# A minibinder against a HicB family protein

The target was a HicB family protein from Polynucleobacter.

Target sequence: MPQYPAKLTKDGSNILVTFRDVPEAITFGANEKEALENAVDALETGLSLYIDCGKDWPKPSTKMDCERLVFTSNKFVTIKSKLKHDRE

Starting binder sequence: DNKEVAKMLKELLEAARKDLDKLEEIYKMVKEMFRESRPIIVRGYIAGRVLRQVERLLILAKKTKDPGVRDHANFAIVAYLRGVISLLQ

Predicted complex (target, then binder):
């Protein structure tokens, strides 16, 4: 399962999540738990669009100390396979 | 035809990169296209998730006081709406 480093920062009352390797997967939550849950969803969503365009996923960077690793779910492997087949 | 509409919408998105009101308008148009389309199950599932991300990003872009965050959110909105338009072909 692919994993990407994410940076959590404060933005007003929100916790912002950004992925340096998947810039379109920016999201936020009201607290760290919600922000990380939304980050899984944002990461999967962003990666799905690479598949639809026939692009390889970005290579994951090595995590910095200020970052957290975010994993796609096991269910995402099935979504990846089905989307690749349907694209053709 | 669908190809011409898709091309026009993608051009409007590029022109609206820094115009949040316009991005929201285009989001509503794409959302309506999604509601009326009959995509294969996986494409519909992905499109629905992408549109929920766009809704979230519109909220972020409207609320944030950081111009860098707003520019980043607008970038993601454009990328996602282009993706949904392609998924709904």
């Amino acid at each position: 399962m692919p994993q990407y480093p994410a940076k959590l920062t404060k933005d007003g009352s929100n916790i912002l999540v950004t992925f340096r390797d998947v810039p379109e997967a920016i999201t936020f939550g009201a607290n760290e738990k919600e922000a990380l849950e939304n980050a899984v969803d944002a990461l999967e969503t962003g990666l799905s669009l690479y598949i639809d365009c026939g692009k390889d996923w970005p290579k994951p960077s090595t995590k910095m100390d200020c970052e957290r690793l975010v994993f796609t779910s096991n269910k995402f492997v099935t979504i990846k396979s089905k989307l690749k087949h349907d694209r053709e | 035809d669908n190809k011409e509409v898709a091309k026009m919408l993608k051009e409007l998105l590029e022109a609206a990169r820094k115009d949040l009101d316009k991005l929201e308008e285009i989001y509503k148009m794409v959302k309506e296209m999604f509601r009326e389309s009959r995509p294969i199950i996986v494409r519909g599932y992905i499109a629905g998730r992408v549109l929920r991300q766009v809704e979230r990003l519109l909220i972020l872009a409207k609320k944030t006081k950081d111009p860098g965050v707003r520019d980043h959110a607008n970038f993601a909105i454009v990328a996602y709406l282009r993706g949904v338009i392609s998924l709904l072909q």

Every structure and binding effect described here was predicted by computation, not measured.

## The acidic residues facing helices 3 and 4

The first trial made Arg49→Asp in helix 3 and Ala76→Ser in helix 4 of the starting binder, and the predicted effect was neutral. Arg49 had formed salt bridges with the target's Asp41 and Glu44, whereas aspartate only grazed target Thr45. Ser76 stayed against target Glu24 and added a hydrogen bond to its backbone. Farther away, binder Arg43 lost target Asp86, and binder Ile46 lost target Ile79. Either these losses mattered little or the new bond offset them. The starting design remained the template, the best design so far and the basis of the next trial.

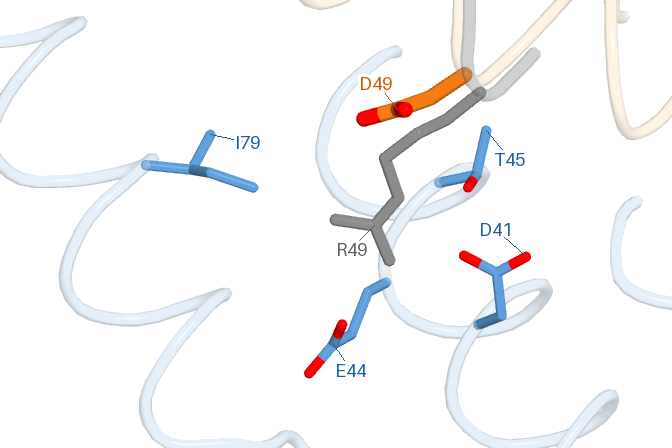
Arg49→Asp, with the old side chain in gray, the new one in orange, and target Asp41, Glu44, Thr45 and Ile79 in blue. Only one of the repeated predictions is pictured each time, with dashes for its possible hydrogen bonds; the text goes by what most predictions agree on, which may be fewer bonds.

Lys7→Glu in helix 1, together with Arg56→Met in helix 3, was predicted to be harmless but was not kept. Position 7 had no lasting contact with the target in either form. Methionine lay against target Phe28 as arginine had, but could not preserve the salt bridge to target Asp41, which suggested that this charge pair contributed little.

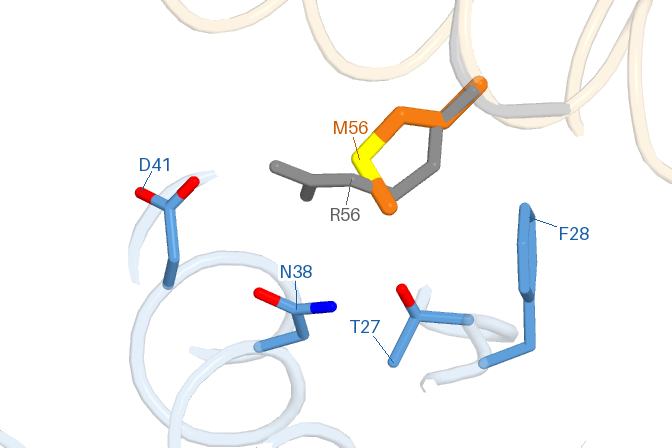
Arg56→Met beside target Thr27, Phe28, Asn38 and Asp41.

Ala76→Pro gave a poorer predicted binder and was discarded. Proline kept alanine's contact with target Glu24 and also reached Ile26. However, binder His72 lost its hydrogen bond to the backbone of target Pro23, and binder Leu60 and Val69 parted from target Ile26 and Leu16, respectively. Proline lacks the amide hydrogen that helical hydrogen bonding uses, so it may have distorted helix 4 and displaced its neighbors.

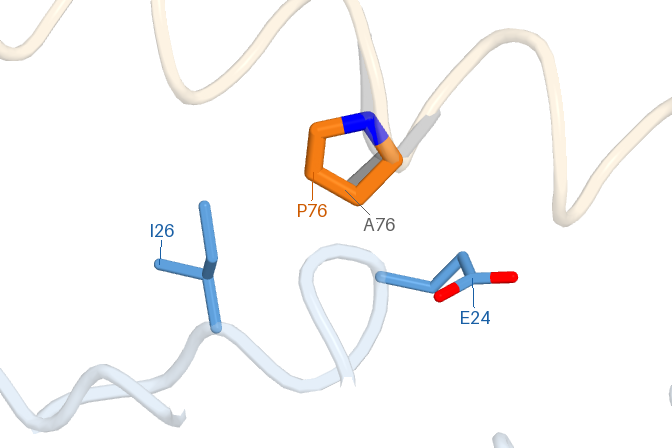
Ala76→Pro beside target Glu24 and Ile26.

## The target's strands and the adjoining loop

The fourth trial combined Leu60→Asp in helix 3 with Ala76→Ser, and the calculation strongly disfavored it. Leu60 had covered a hydrophobic patch formed by Leu16, Ile26 and Phe28 on the target's strands. The variant could not be placed reliably on the target, so its contacts were unknown. Since Ser76 had been tolerated in the first trial, the likelier cause was the cost of pressing a carboxylate against a nonpolar surface, although Asp60 was not tested alone.

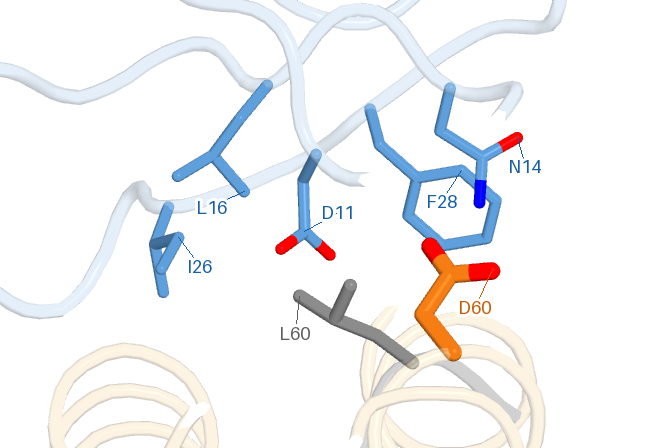
Leu60→Asp, with the variant laid onto the template's pose, among target Asp11, Asn14, Leu16, Ile26 and Phe28.

With Leu60→Phe, the design was neither a better nor a poorer predicted binder, and leucine stayed. The ring retained target Leu16 and Phe28, gave up Ile26, and extended to Asp11 and Asn14. Binder Arg56 also gained a hydrogen bond to target Thr27. The patch apparently had room for a larger hydrophobic group, without rewarding the extra bulk.

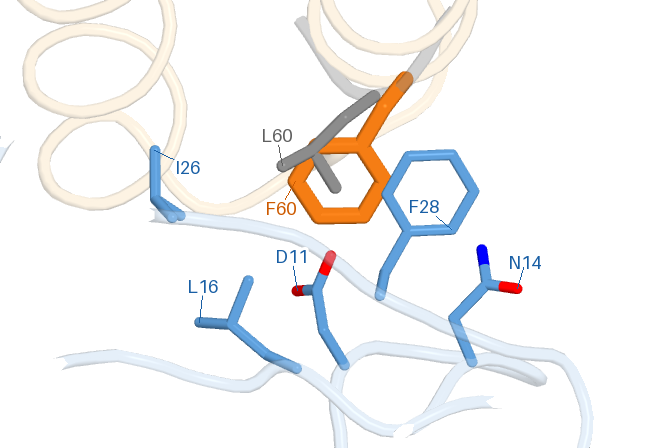
Leu60→Phe among target Asp11, Asn14, Leu16, Ile26 and Phe28.

Ile59→Ser in helix 3 and Phe75→Ile in helix 4 came next, and the calculation was indifferent to the pair. Ile59 had rested on target Phe28, and Phe75 on Pro23 and Glu24 in a target loop. Neither replacement held a stable contact. Both original side chains therefore seemed peripheral, touching the target without adding much to predicted binding. The template was unchanged.

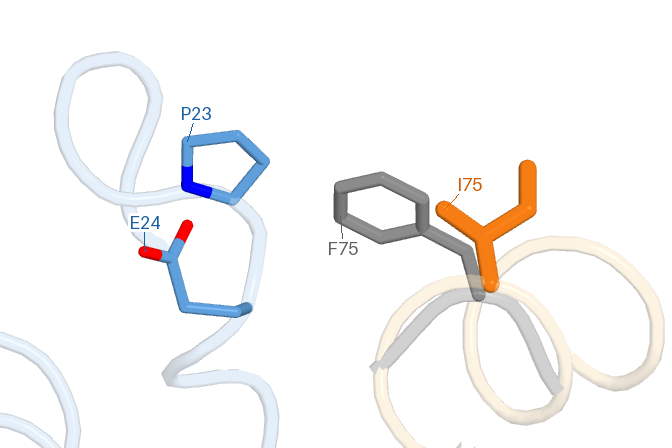
Phe75→Ile beside target Pro23 and Glu24.

## The target's helices and the rim of the interface

The seventh trial paired Asp66→Asn, in a binder loop, with Leu87→Arg in helix 4, and had no appreciable predicted effect. Asparagine removed a negative charge from the vicinity of target Asp11, which it only brushed. Arginine replaced leucine's packing against target Asp52 with a salt bridge. Meanwhile, binder Tyr80 gained target Gly46 and binder Val50 lost target Leu49. The improved charge matching may have counted for little because water screens exposed charges. Neither mutation was retained.

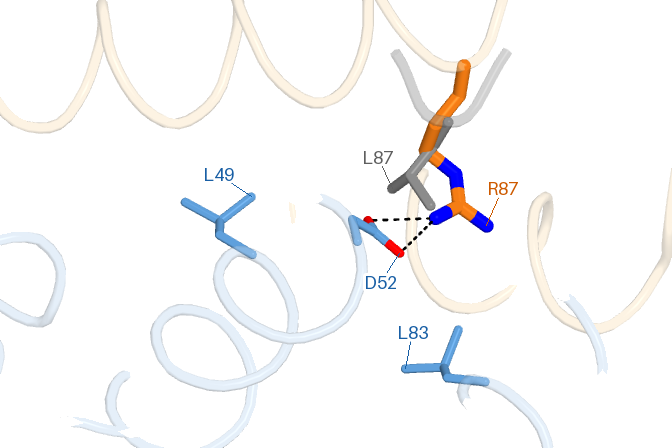
Leu87→Arg beside target Leu49, Asp52 and Leu83.

Arg56→Gln, made alone, left predicted binding about level, and the template stood. Like methionine before it, glutamine preserved the contact with target Phe28 and lost the salt bridge to Asp41. The hydrocarbon stem of each side chain was probably enough to lie against the ring, whatever group it carried at the tip.

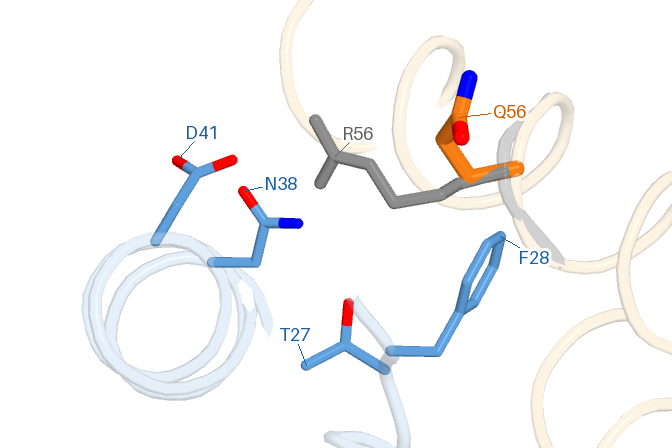
Arg56→Gln beside target Thr27, Phe28, Asn38 and Asp41.

Val50→Met in helix 3 and Tyr80→Leu in helix 4 together produced a better predicted binder. Valine had touched Thr45 and Leu49 on a target helix, and the longer, flexible methionine reached Ser48 as well. Leu80 kept only target Leu49, giving up tyrosine's packing on Glu24 and Thr45 and its hydrogen bond to the Glu24 backbone. Nearby, binder Gln53 settled against target Asp41, while binder Ile46 left target Ser48. Methionine may have fitted the helical surface more closely, but this trial could not apportion the credit. Both mutations entered the template.

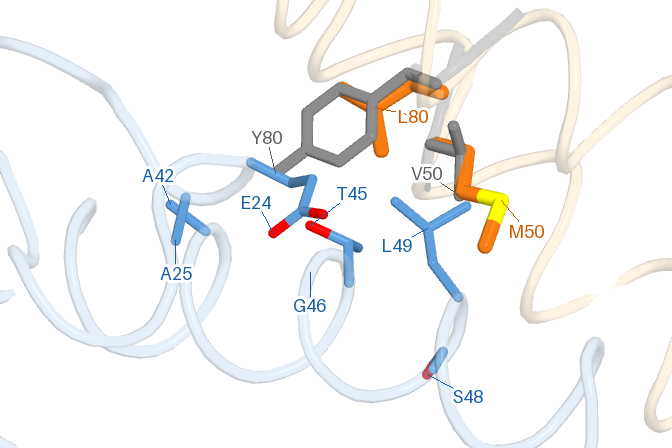
Val50→Met and Tyr80→Leu with target residues including Glu24, Thr45, Ser48 and Leu49.

Ile40→Ser, in the loop leading into helix 3, was favored by the calculation. Isoleucine had set a nonpolar side chain against the charged Asp86 of the target. Serine offered that residue a hydrogen bond instead, and binder Val42 gained packing against it too. A small hydroxyl-bearing side chain plausibly suited the aspartate better than a hydrocarbon that kept water away and gave nothing in return. This variant, carrying Ser40, Met50 and Leu80, became the template.

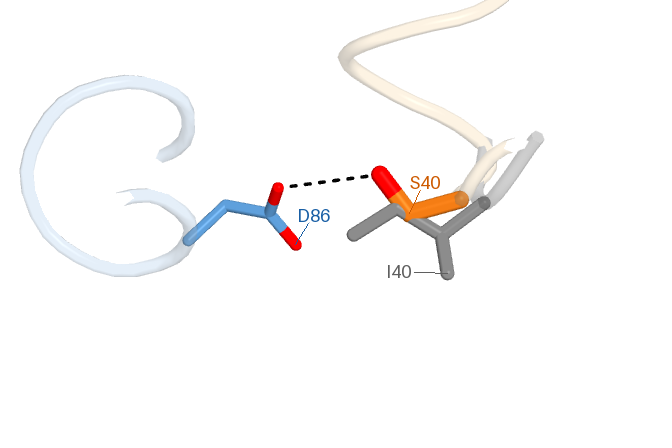
Ile40→Ser beside target Asp86.

## The binding helices and the scaffold behind them

In the eleventh trial, Arg49→Ile and Leu60→Val were made together in helix 3, and the predicted effect was strongly negative. Ile49 exchanged the salt bridges to target Asp41 and Glu44 for packing against Asp41 and Thr45. Val60 still touched target Phe28 but fell short of Leu16 and Ile26. Binder Gln53 also lost its hydrogen bond to target Asp41, although binder Arg56 picked up target Asn38 and binder Asp66 was no longer close to target Asp11.

Because position 49 had earlier tolerated aspartate, poor coverage of the hydrophobic patch was a reasonable explanation. A penalty from isoleucine next to an acidic residue could not be excluded, however, and both mutations were dropped.

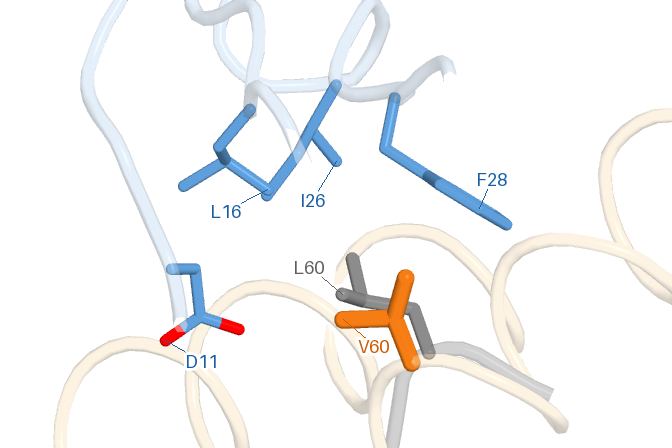
Leu60→Val among target Asp11, Leu16, Ile26 and Phe28.

Leu80→Tyr restored the starting residue in helix 4 and was predicted to be neither helpful nor harmful. Where leucine had met only target Leu49, tyrosine also lay against Glu24, Thr45 and Gly46, and hydrogen-bonded to the backbones of Glu24 and Gly46. Binder Lys63 gained a hydrogen bond to target Ser13, and binder Gln53 lost its packing on target Asp41. Tyrosine's bonds may only have repaid the cost of removing its hydroxyl from water. The template kept leucine, and the tie pointed to Met50 as the source of the gain in the ninth trial.

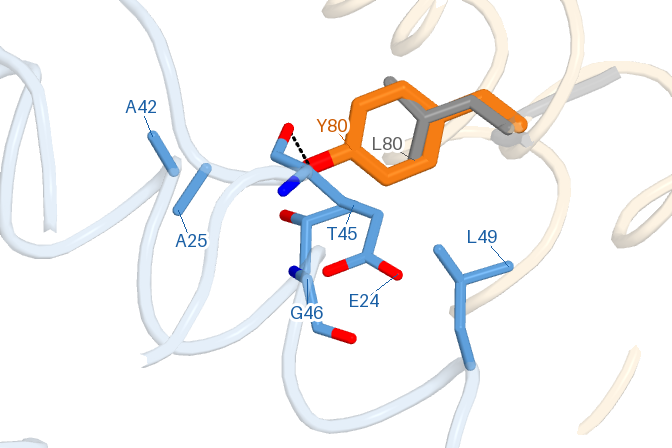
Leu80→Tyr with target residues including Glu24, Thr45, Gly46 and Leu49.

Ile59→Pro in helix 3 yielded a comparable predicted binder and was not adopted. Position 59 lost its contact with target Phe28, as it had with serine. Binder Leu60 also slipped off target Ile26, and binder Gln53 no longer packed against target Asp41. The contacts did not explain why proline was tolerated here but not at position 76.

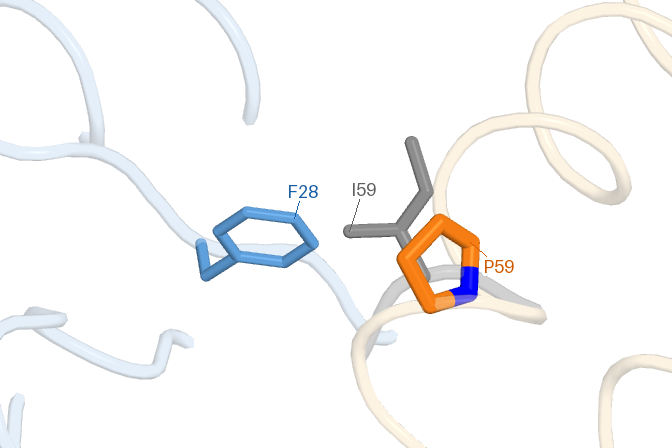
Ile59→Pro beside target Phe28.

For Arg56→Leu, the predicted effect was negligible, so arginine remained. In this template Arg56 already lacked its salt bridge and simply leaned on target Phe28, and leucine did the same. Along with the methionine and glutamine variants, this suggested that charged, polar and nonpolar side chains could all fill the role.

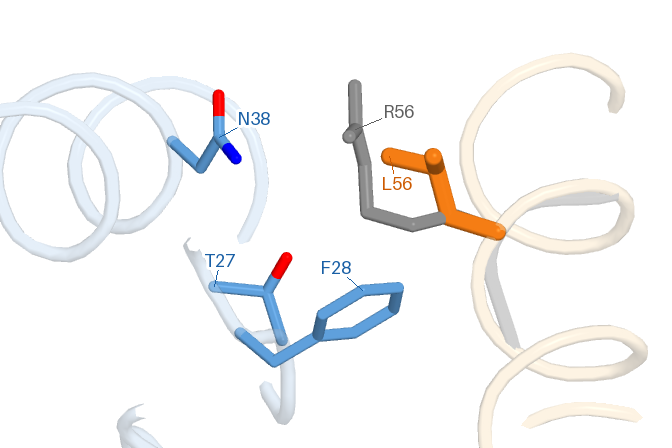
Arg56→Leu beside target Thr27, Phe28 and Asn38.

Glu24→Asp, in the binder's own helix 2, was tried with Leu80→Tyr, and the calculation showed no preference between this variant and the template. Binder residue 24 did not engage the target with either side chain. Tyr80 again hydrogen-bonded to the backbones of target Glu24 and Gly46 and packed more broadly than leucine, while binder Gln53 again lost its packing on target Asp41. The result echoed that of tyrosine alone, and neither mutation was carried forward.

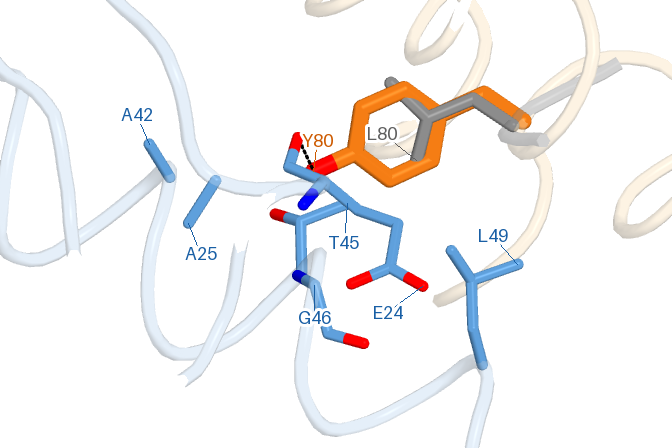
Leu80→Tyr among target Glu24, Ala25, Ala42, Thr45, Gly46 and Leu49.

Arg17→Lys, in a binder loop, was predicted to be harmless. Neither residue made a persistent contact with the target, and the exchange conserved the positive charge, so there was little reason to expect a difference. The template was left as it was.

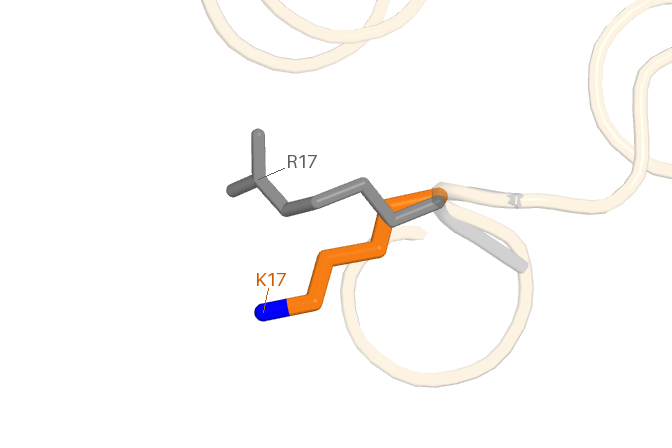
Arg17→Lys, with no target residue near enough to be drawn.

## The interface as a whole

The best design overall was the template established in the tenth trial, which carried Ile40→Ser, Val50→Met and Tyr80→Leu. It was a far better predicted binder than the starting design, and its interface was modelled with confidence.

Final binder sequence: DNKEVAKMLKELLEAARKDLDKLEEIYKMVKEMFRESRPSIVRGYIAGRMLRQVERLLILAKKTKDPGVRDHANFAIVALLRGVISLLQ

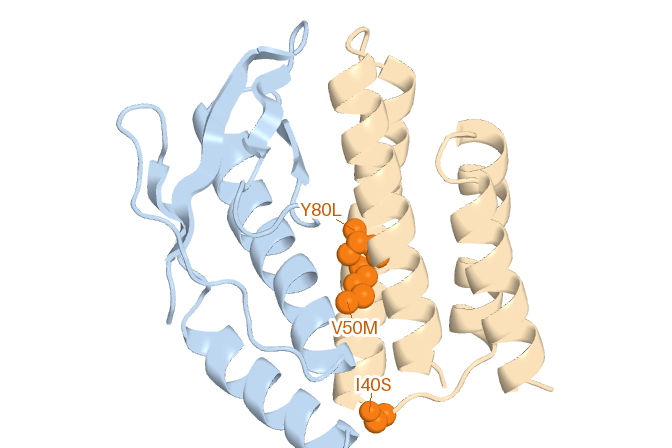
The whole final complex, with the target in pale blue, the binder in pale orange, and the side chains of Ser40, Met50 and Leu80 as orange spheres.

The predictions favored a binder whose helix 3 ran from the target's helices to its strands. Binder position 60 appeared to need a large hydrophobic side chain, leucine or phenylalanine, over the patch around target Leu16 and Phe28. Position 50 seemed better served by methionine than by valine against target Ser48 and Leu49. At position 40, the preference was for a small hydrogen-bond donor facing target Asp86. Binder Gln53 and His72 supplied hydrogen bonds to target Asp41 and the Pro23 backbone, but were never mutated, so their importance remained untested.

Elsewhere the calculation allowed more freedom. Binder position 80 accepted leucine or tyrosine against target Leu49, position 56 took varied side chains beside target Phe28, and the contacts of positions 59 and 75 appeared dispensable. Adding or removing salt bridges generally changed little. What the predictions argued against was proline at position 76, where alanine or serine fitted, and, on the evidence of paired mutations, an acidic or shortened side chain at position 60.